Student: The target is the ribonuclease P protein component: MLSRQNRIGRKLFLAVLKKGKNFSSENIYIKIADRGKLNGGEALPSPGFAFVVSAKVAKKATERNKLKRQARAITKNVLKSVGRDVYALVFFKPSIKGKKYGEIKVELENLYKKAKII

The starting nanobody, numbered sequentially along its chain, is: QVQLVESGGGLVQAGGTLKLSCAASGSIDELFTLAWYRQAPGKQRELVASIYFFGLTEYADSVKGRFTISKDNAENTLYLRMNSLKPEDTAVYYCKAEDLGDENPRDYWGQGTQVTVSS

Here is the predicted structure of the unmutated complex.
């Protein structure tokens, strides 16, 4: 699981949402900003991530939390390979419903590569 | 392509209320961001309010507590309810949609509707 130092707070979340660069795949959107491009905001000591799962993806909170935990685990496994000091917002589309962990892992890792985070 | 057409503008006295509508030619359900912008004479176009596909709304500080953004996916329509209008709210109001496609992200803009608030 990602540590507290890699979790994006509300103010930084909104900054990345507005100024971040977009990358998308079949089931996932991401928005990414380099720390330097968010001048004037409070910086994290390391790369920061937020995972967004809306009720359109899963009505039950337990299912939304499971998807968030899977995404955090996938991201933790590649954290050492992150070569950029970035903040990333990860949004799951409703089409992610029913995808297995291995499918989510491949797609999310490919998006991280497409965005040159890893 | 999505076409956006604003309506509901007009002349209103200070303290009054207006409701703007933005009719889309296609589904708004999966558009990443829907927003209202405004441009007063001699000023830059500015964000008024946004609603994101995941439910978050944002407002410019100048309109917080007075304006409400909402949408109706069944009618493919974005709304801006404007209460307690001030002369400073006088502007052309524009609807914007952000579509984050896999290969071809696009912004769509309406033509604008005039709101004039008299003292």
């Amino acid at each position: 699981m990602l540590s507290r130092q890699n979790r994006i707070g509300r103010k930084l979340f909104l900054a990345v949402l507005k100024k971040g660069k977009n990358f998308s795949s079949e089931n996932i959107y991401i928005k990414i900003a380099d720390r330097g491009k968010l001048n004037g905001g409070e910086a994290l000591p390391s790369p920061g991530f937020a995972f967004v799962v809306s009720a359109k993806v899963a009505k039950k909170a337990t299912e939304r939390n499971k998807l968030k935990r899977q995404a955090r685990a996938i991201t933790k496994n590649v954290l050492k390979s992150v070569g950029r000091d970035v903040y990333a917002l990860v949004f799951f589309k409703p089409s992610i419903k029913g995808k297995k962990y291995g499918e989510i892992k491949v797609e999310l890792e490919n998006l991280y590569k497409k965005a040159k985070i890893i | 392509q999505v076409q956006l057409v604003e309506s509901g503008g007009g002349l209103v006295q200070a303290g009054g209320t207006l409701k703007l509508s933005c009719a889309a030619s296609g589904s708004i359900d999966e558009l990443f961001t829907l927003a209202w912008y405004r441009q007063a004479p001699g000023k830059q176009r500015e964000l008024v309010a946004s609603i994101y596909f995941f439910g978050l709304t944002e407002y410019a500080d100048s309109v917080k507590g007075r304006f409400t953004i909402s949408k109706d996916n069944a009618e493919n329509t974005l709304y801006l309810r404007m209460n307690s209008l001030k002369p400073e709210d006088t502007a052309v109001y524009y609807c914007k949609a952000e579509d984050l496609g896999d290969e071809n992200p696009r912004d769509y803009w309406g033509q604008g509707t005039q709101v004039t608030v008299s003292s």

Tutor: Every structure and binding outcome here is predicted by computation, not measured.

Student: Is predicted binding gained or reduced with G101F?

Tutor: Reduced. Gly101, in the binder's CDR3 loop, makes a backbone hydrogen bond to target Ser24. With phenylalanine there, the binder cannot be placed reliably, which suggests the loop needs glycine's small size or flexibility. The starting design remains the incumbent.

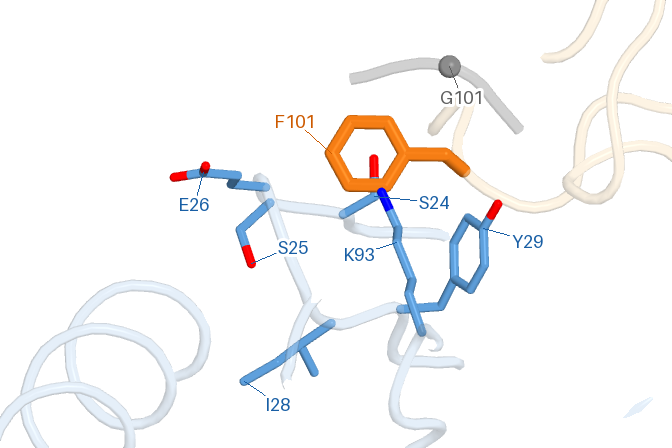
G101F overlaid on the earlier pose near target Ser24, Tyr29 and Lys93, with the old side chain gray, the new one orange and target residues blue. Here and below, any dashes link polar atoms that lie close in one sampled model; the text goes by what most predictions agree on, which may be fewer bonds.

Student: Which direction does the computed affinity move with D102K?

Tutor: Upward. Asp102 in CDR3 only grazes target Ser24, Ser25 and Lys114, whereas the new lysine makes a backbone hydrogen bond to Lys114. Two lysines offer no charge attraction, so the benefit may come from how the loop settles. This design becomes the incumbent.

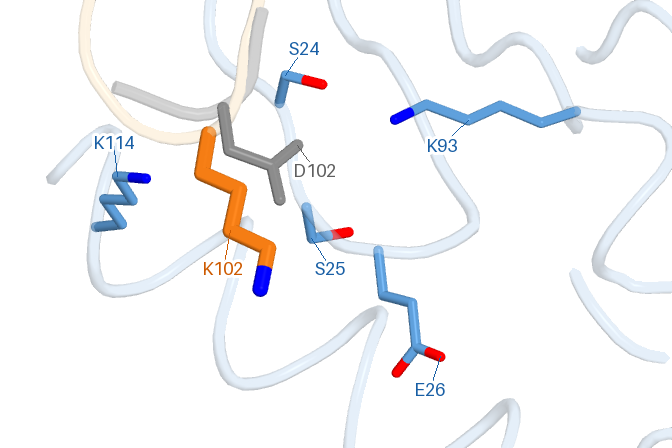
D102K beside target Ser24, Ser25, Glu26 and Lys114.

Student: With F32L, would you expect a stronger or weaker binder?

Tutor: Weaker. Phe32 in CDR1 rests against target Leu17, Tyr29, Lys31 and Phe91, spanning helix and strands. Leucine keeps no lasting contact, and the binder adopts another pose. It is still hydrophobic, so the ring's size and flat shape probably matter.

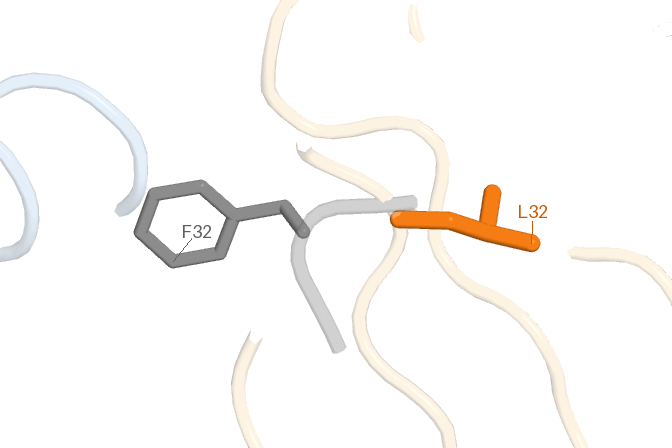
F32L, with the old binder overlaid on the new pose.

Student: Would F54V strengthen the modelled grip on the target?

Tutor: No, it weakens it greatly. Phe54 in CDR2 sits in a hydrophobic patch formed by target Phe13, Leu17, Val52 and Phe91. Short, branched valine probably cannot reach across that patch, and no dependable pose emerges.

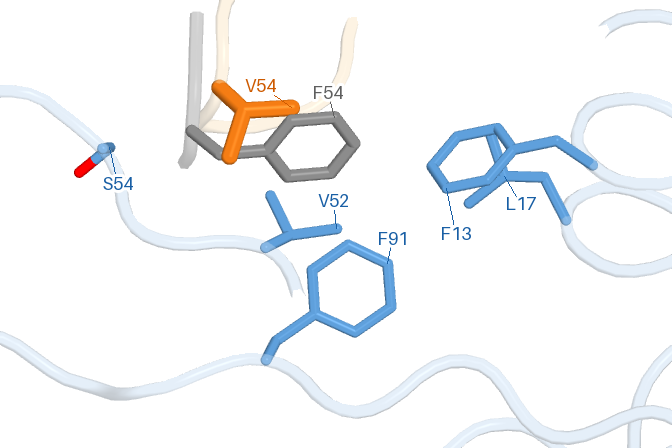
F54V among target Phe13, Leu17, Val52 and Phe91.

Student: Is binding predicted to be gained or reduced with F54M?

Tutor: Sharply reduced, and again the binder's placement is uncertain. Methionine is longer and more flexible than valine, yet it cannot stand in for the binder's Phe54 either. The patch seems to favor a broad aromatic face.

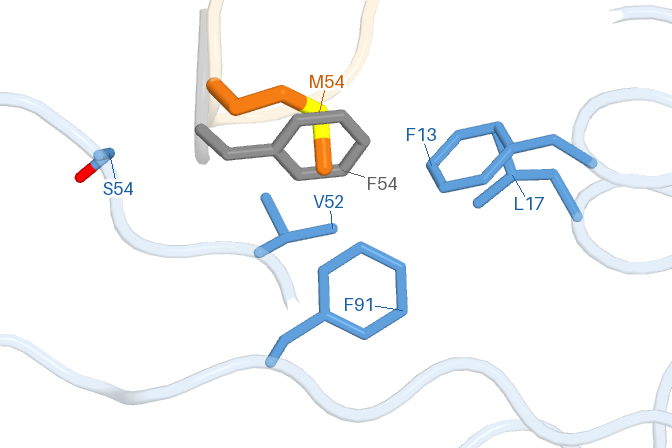
F54M among target Phe13, Leu17, Val52 and Phe91.

Student: Which way does the predicted affinity go with G101L?

Tutor: Steeply downward. Where glycine allows a backbone bond to target Ser24, leucine leaves no trustworthy pose. An aliphatic side chain is thus disfavored here as well as an aromatic one, pointing to crowding or a restricted backbone.

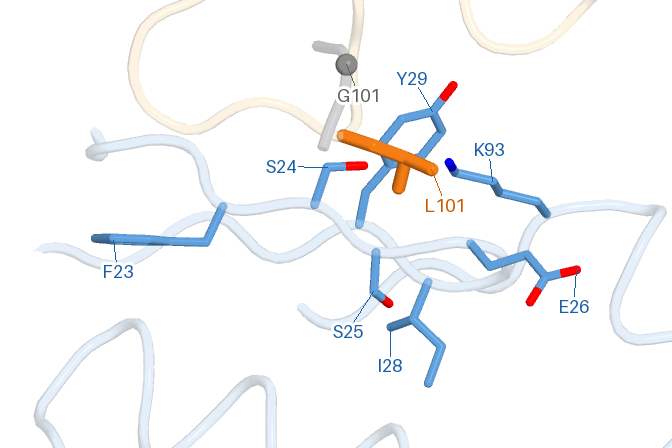
G101L overlaid on the earlier pose near target Ser24, Tyr29 and Lys93.

Student: Would G101F+P105S make a stronger or weaker binder in the predictions?

Tutor: Much weaker. The binder takes a different pose, with its Phe101 against target Gly9, Arg10 and Phe13 instead of Ser24. Also in CDR3, Pro105 lightly brushes target Asn22, while serine holds no stable contact. New contacts need not mean improvement, though serine's own share here is unclear.

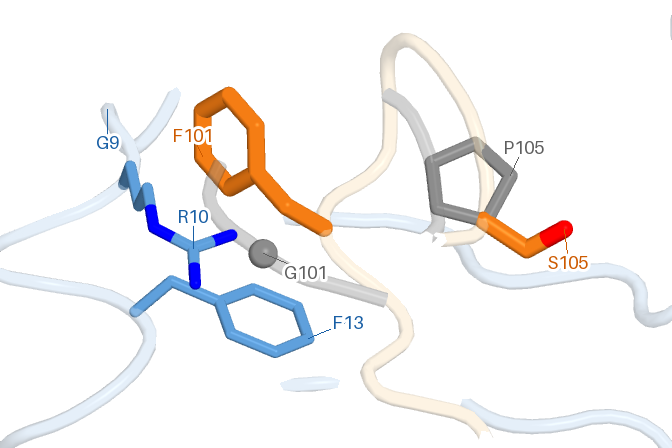
G101F+P105S with target Gly9, Arg10 and Phe13, the old binder overlaid on the new pose.

Student: Would L100W+N104Q strengthen the predicted grip?

Tutor: Yes, it does. Leu100 in CDR3 lies against target Asn22 and Tyr29. Tryptophan keeps Tyr29, reaches target Phe91 and Lys93, and makes a backbone hydrogen bond to Ser24. The binder's Asn104 has no regular partner, and glutamine just skims target Lys114.

Elsewhere, binder Glu98 gains a hydrogen bond to target Tyr29, and binder Gly101 and Glu103 gain backbone bonds to target Lys93 and Lys114, respectively. In exchange, binder Glu30 and Phe53 let go of Tyr29, and binder Phe54 of target Val52. The larger ring plausibly reseats the loop, but neither swap is isolated. Both enter the incumbent.

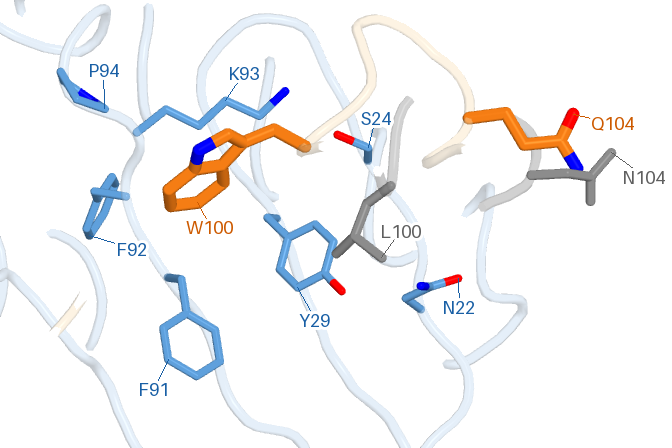
L100W+N104Q with target Asn22, Ser24, Tyr29, Phe91 and Lys93.

Student: Is modelled binding gained or reduced with E30F?

Tutor: Greatly reduced. Glu30 in CDR1 hardly meets target Pro94, while phenylalanine presses against target Lys56, Lys93 and Pro94. The pose shifts and other contacts form, but binder Asp29 loses its salt bridge to Lys56, and binder Phe32 leaves target Leu17 and Tyr29. The added packing apparently displaces more valuable interactions.

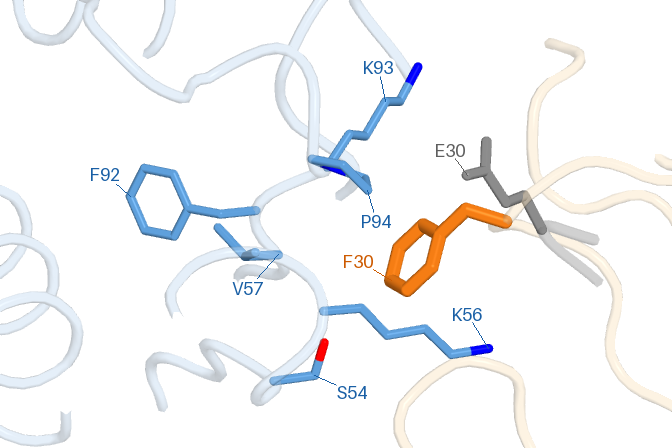
E30F beside target Lys56, Lys93 and Pro94.

Student: Where does P105L take the computed affinity?

Tutor: Downward. In the incumbent, Pro105 now nestles against target Asn22, Phe23, Ser24 and Tyr29. Leucine retains only Asn22 and Tyr29, and a new salt bridge from binder Glu103 to target Lys114 does not compensate. Proline's ring may both fit the strand and stiffen the loop.

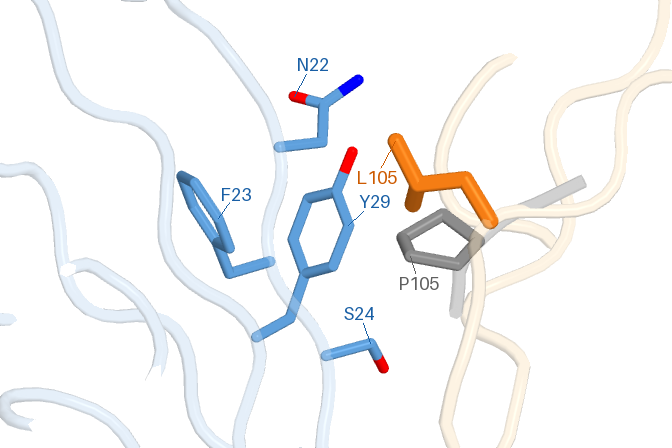
P105L against target Asn22, Phe23, Ser24 and Tyr29.

Student: Would you expect W100Y+E103L to give a stronger or weaker binder?

Tutor: Weaker. The binder's Tyr100 preserves the backbone bond to target Ser24 and the contact with Tyr29 and Lys93, but misses Phe91. Binder Leu103 keeps the backbone bond to target Lys114 while removing a negative charge near that lysine. Either the smaller ring or the lost charge could be responsible.

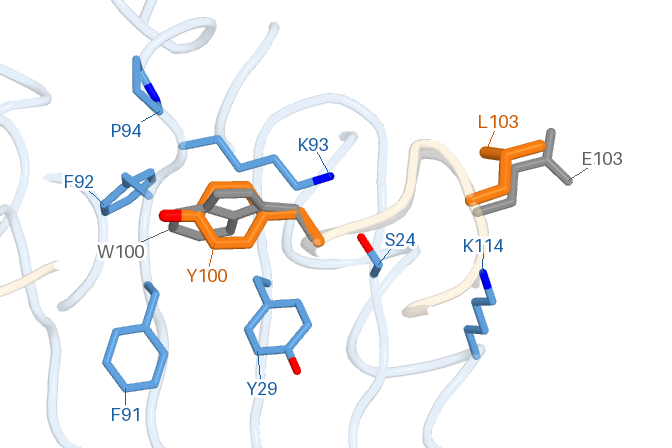
W100Y+E103L with target Ser24, Tyr29, Phe91, Lys93 and Lys114.

Student: Would F32Y tighten the modelled grip?

Tutor: No, it loosens it severely, leaving no reliable pose. Tyrosine adds only a hydroxyl to the ring that meets target Leu17, Tyr29 and Phe91. That group may lack room, or be costly to bury without a hydrogen-bond partner.

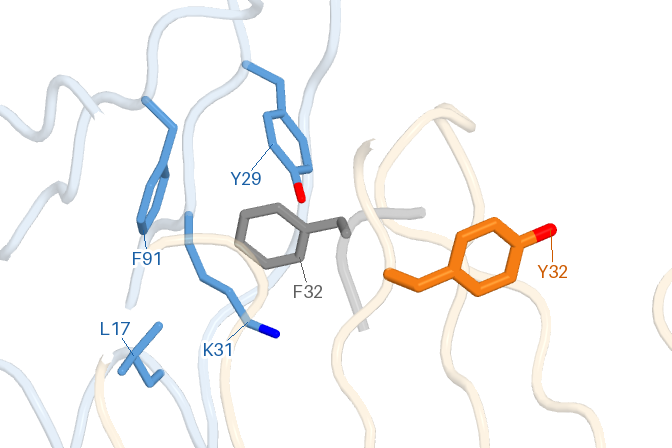
F32Y among target Leu17, Tyr29, Lys31 and Phe91.

Student: Is predicted binding gained or reduced with F32I+F53E?

Tutor: Heavily reduced, with no convincing placement. Isoleucine removes the binder's Phe32 ring from that same cluster. Phe53 in CDR2 leans on target Phe91 and makes a backbone bond to target Lys56, so glutamate would bring charge toward a nonpolar ring. Both swaps could hurt, and their effects cannot be separated.

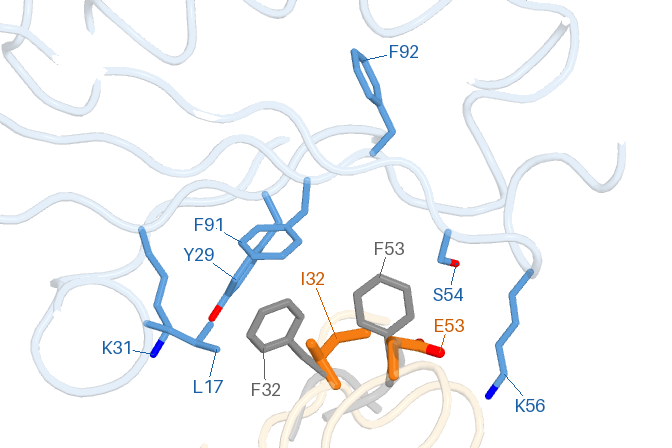
F32I+F53E overlaid on the earlier pose near target Leu17, Tyr29, Lys56 and Phe91.

Student: Which direction does the expected affinity move with G101F on the present incumbent?

Tutor: Far downward. The binder's Gly101 now makes backbone bonds to target Ser24 and Lys93, and phenylalanine leaves the pose unresolved. The neighboring swaps do not seem to have made room for bulk.

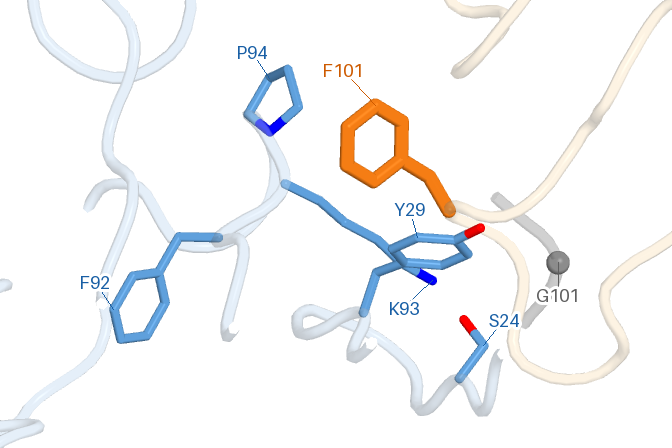
G101F overlaid on the earlier pose near target Ser24, Lys93 and Pro94.

Student: Is the E98F+Q104W design predicted to be a stronger or weaker binder?

Tutor: Much weaker, and it has no well-defined pose. Glu98 in CDR3 hydrogen-bonds to target Asn22 and Tyr29, which a phenylalanine side chain cannot do. Tryptophan adds bulk where binder Gln104 only skims target Lys114. Losing the polar bonds is a plausible cause, but the tryptophan may contribute.

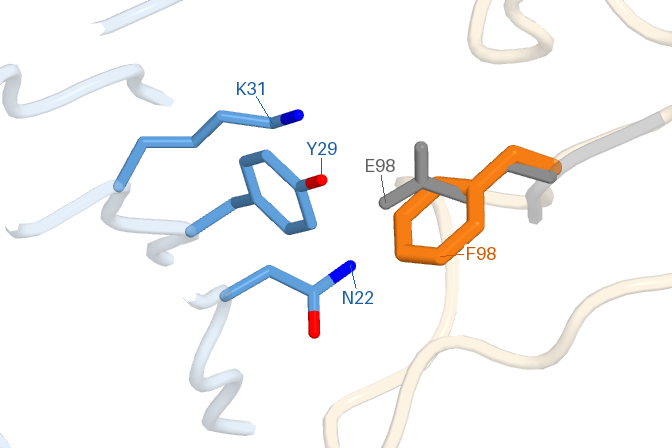
The E98F swap overlaid on the earlier pose near target Asn22, Tyr29 and Lys31.

Student: Would L56R strengthen the computed grip?

Tutor: No, it weakens it drastically. Leu56 in CDR2 makes only glancing contact with target Arg10, Leu14 and Leu17, yet arginine leaves no credible pose. A positive charge probably sits poorly beside another arginine and nonpolar leucines.

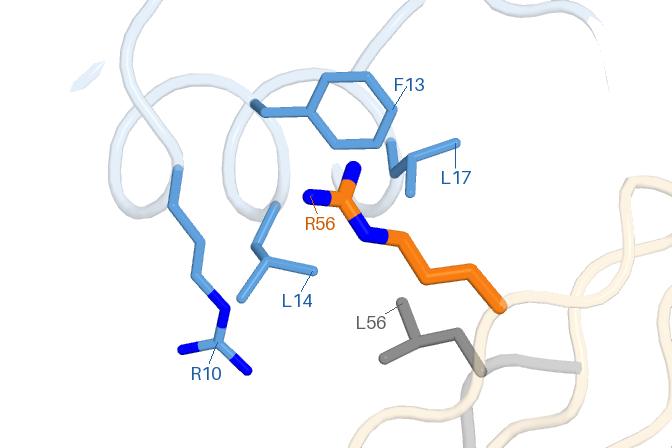
L56R near target Arg10, Phe13, Leu14 and Leu17.

Student: Is predicted binding gained or reduced with E58Y?

Tutor: Gained, by a wide margin. Glu58 in CDR2 forms a salt bridge with target Lys18 in the starting design, but merely rests against it in the incumbent. Tyrosine both lies against Lys18 and hydrogen-bonds to it, likely suiting a residue with a long hydrocarbon stem as well as polar groups. The binder's framework Leu47 also reaches Lys18, and its Phe54 regains target Val52. This is the new incumbent.

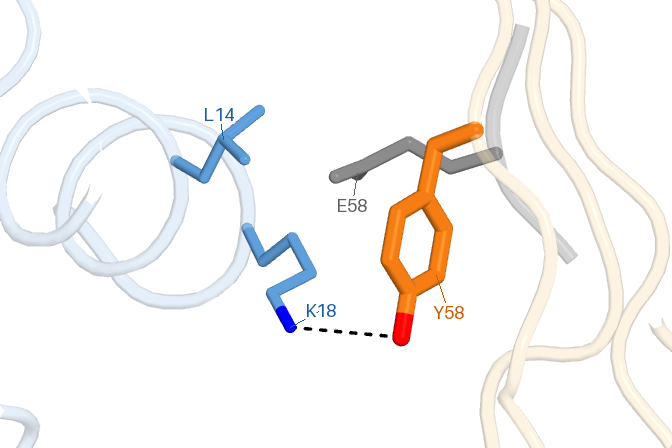
E58Y beside target Leu14 and Lys18.

Student: Which way does the modelled affinity move with Y52V+F54L?

Tutor: Sharply downward, with no dependable placement. These swaps remove the CDR2 rings that meet target Leu17, with binder Phe54 also covering target Phe13, Val52 and Phe91. The earlier Phe54 swaps suggest that losing this ring could suffice, so the cost of Y52V is unknown.

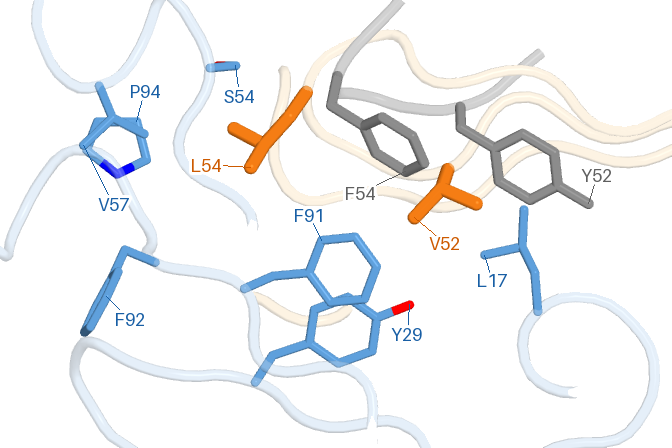
Y52V+F54L with target Leu17, Tyr29 and Phe91.

Student: With Y58H, would you expect a stronger or weaker binder?

Tutor: Weaker. Histidine still lies against target Lys18 but loses the hydrogen bond, perhaps because it lacks the reach of tyrosine's hydroxyl. The incumbent keeps Tyr58.

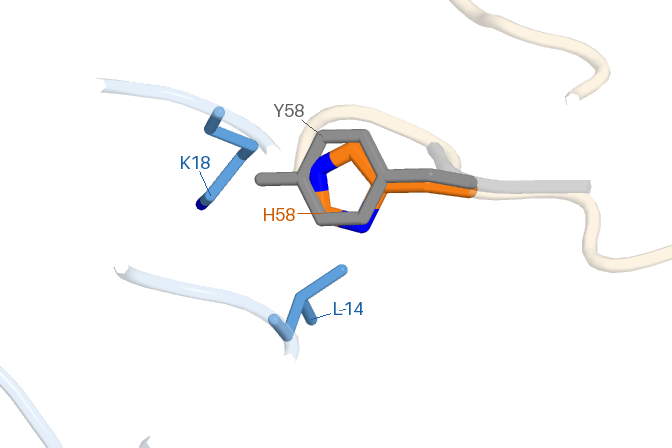
Y58H beside target Leu14 and Lys18.

Student: Which design is best overall?

Tutor: The one carrying E58Y+L100W+D102K+N104Q, which has a confidently modelled interface and is predicted to bind far better than the start: QVQLVESGGGLVQAGGTLKLSCAASGSIDELFTLAWYRQAPGKQRELVASIYFFGLTYYADSVKGRFTISKDNAENTLYLRMNSLKPEDTAVYYCKAEDWGKEQPRDYWGQGTQVTVSS

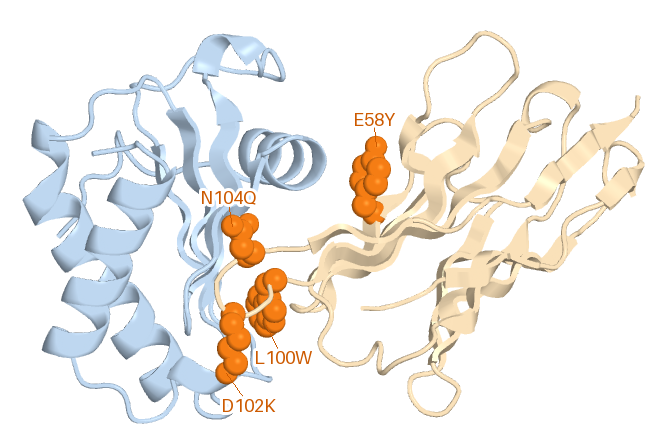
The whole final complex, with the target pale blue, the binder pale orange and side chains that differ from the start as orange spheres.

Student: What does this target want from a binder?

Tutor: The predictions favor an aromatic core over target Leu17 and Phe91, with phenylalanine at binder positions 32 and 54. The binder's Tyr52 and Phe53 flank that core, though their individual importance is untested. At position 58, tyrosine suits target Lys18 better than glutamate or histidine does.

In CDR3, they favor a large ring in Trp100, introduced together with Gln104, then small Gly101, lysine over aspartate at 102, and compact Pro105 against the target strand. In the final complex, binder Trp100, Gly101 and Lys102 make backbone hydrogen bonds to target Ser24, Lys93 and Glu26, respectively. The binder's acidic Asp29, Glu98 and Glu103 form salt bridges with target Lys56, Lys31 and Lys114.

The predictions disfavor nonaromatic replacements at binder positions 32 and 54, a hydroxyl on the ring at 32, bulk at 101, arginine at 56, and extra packing at 30 that comes at the expense of established contacts.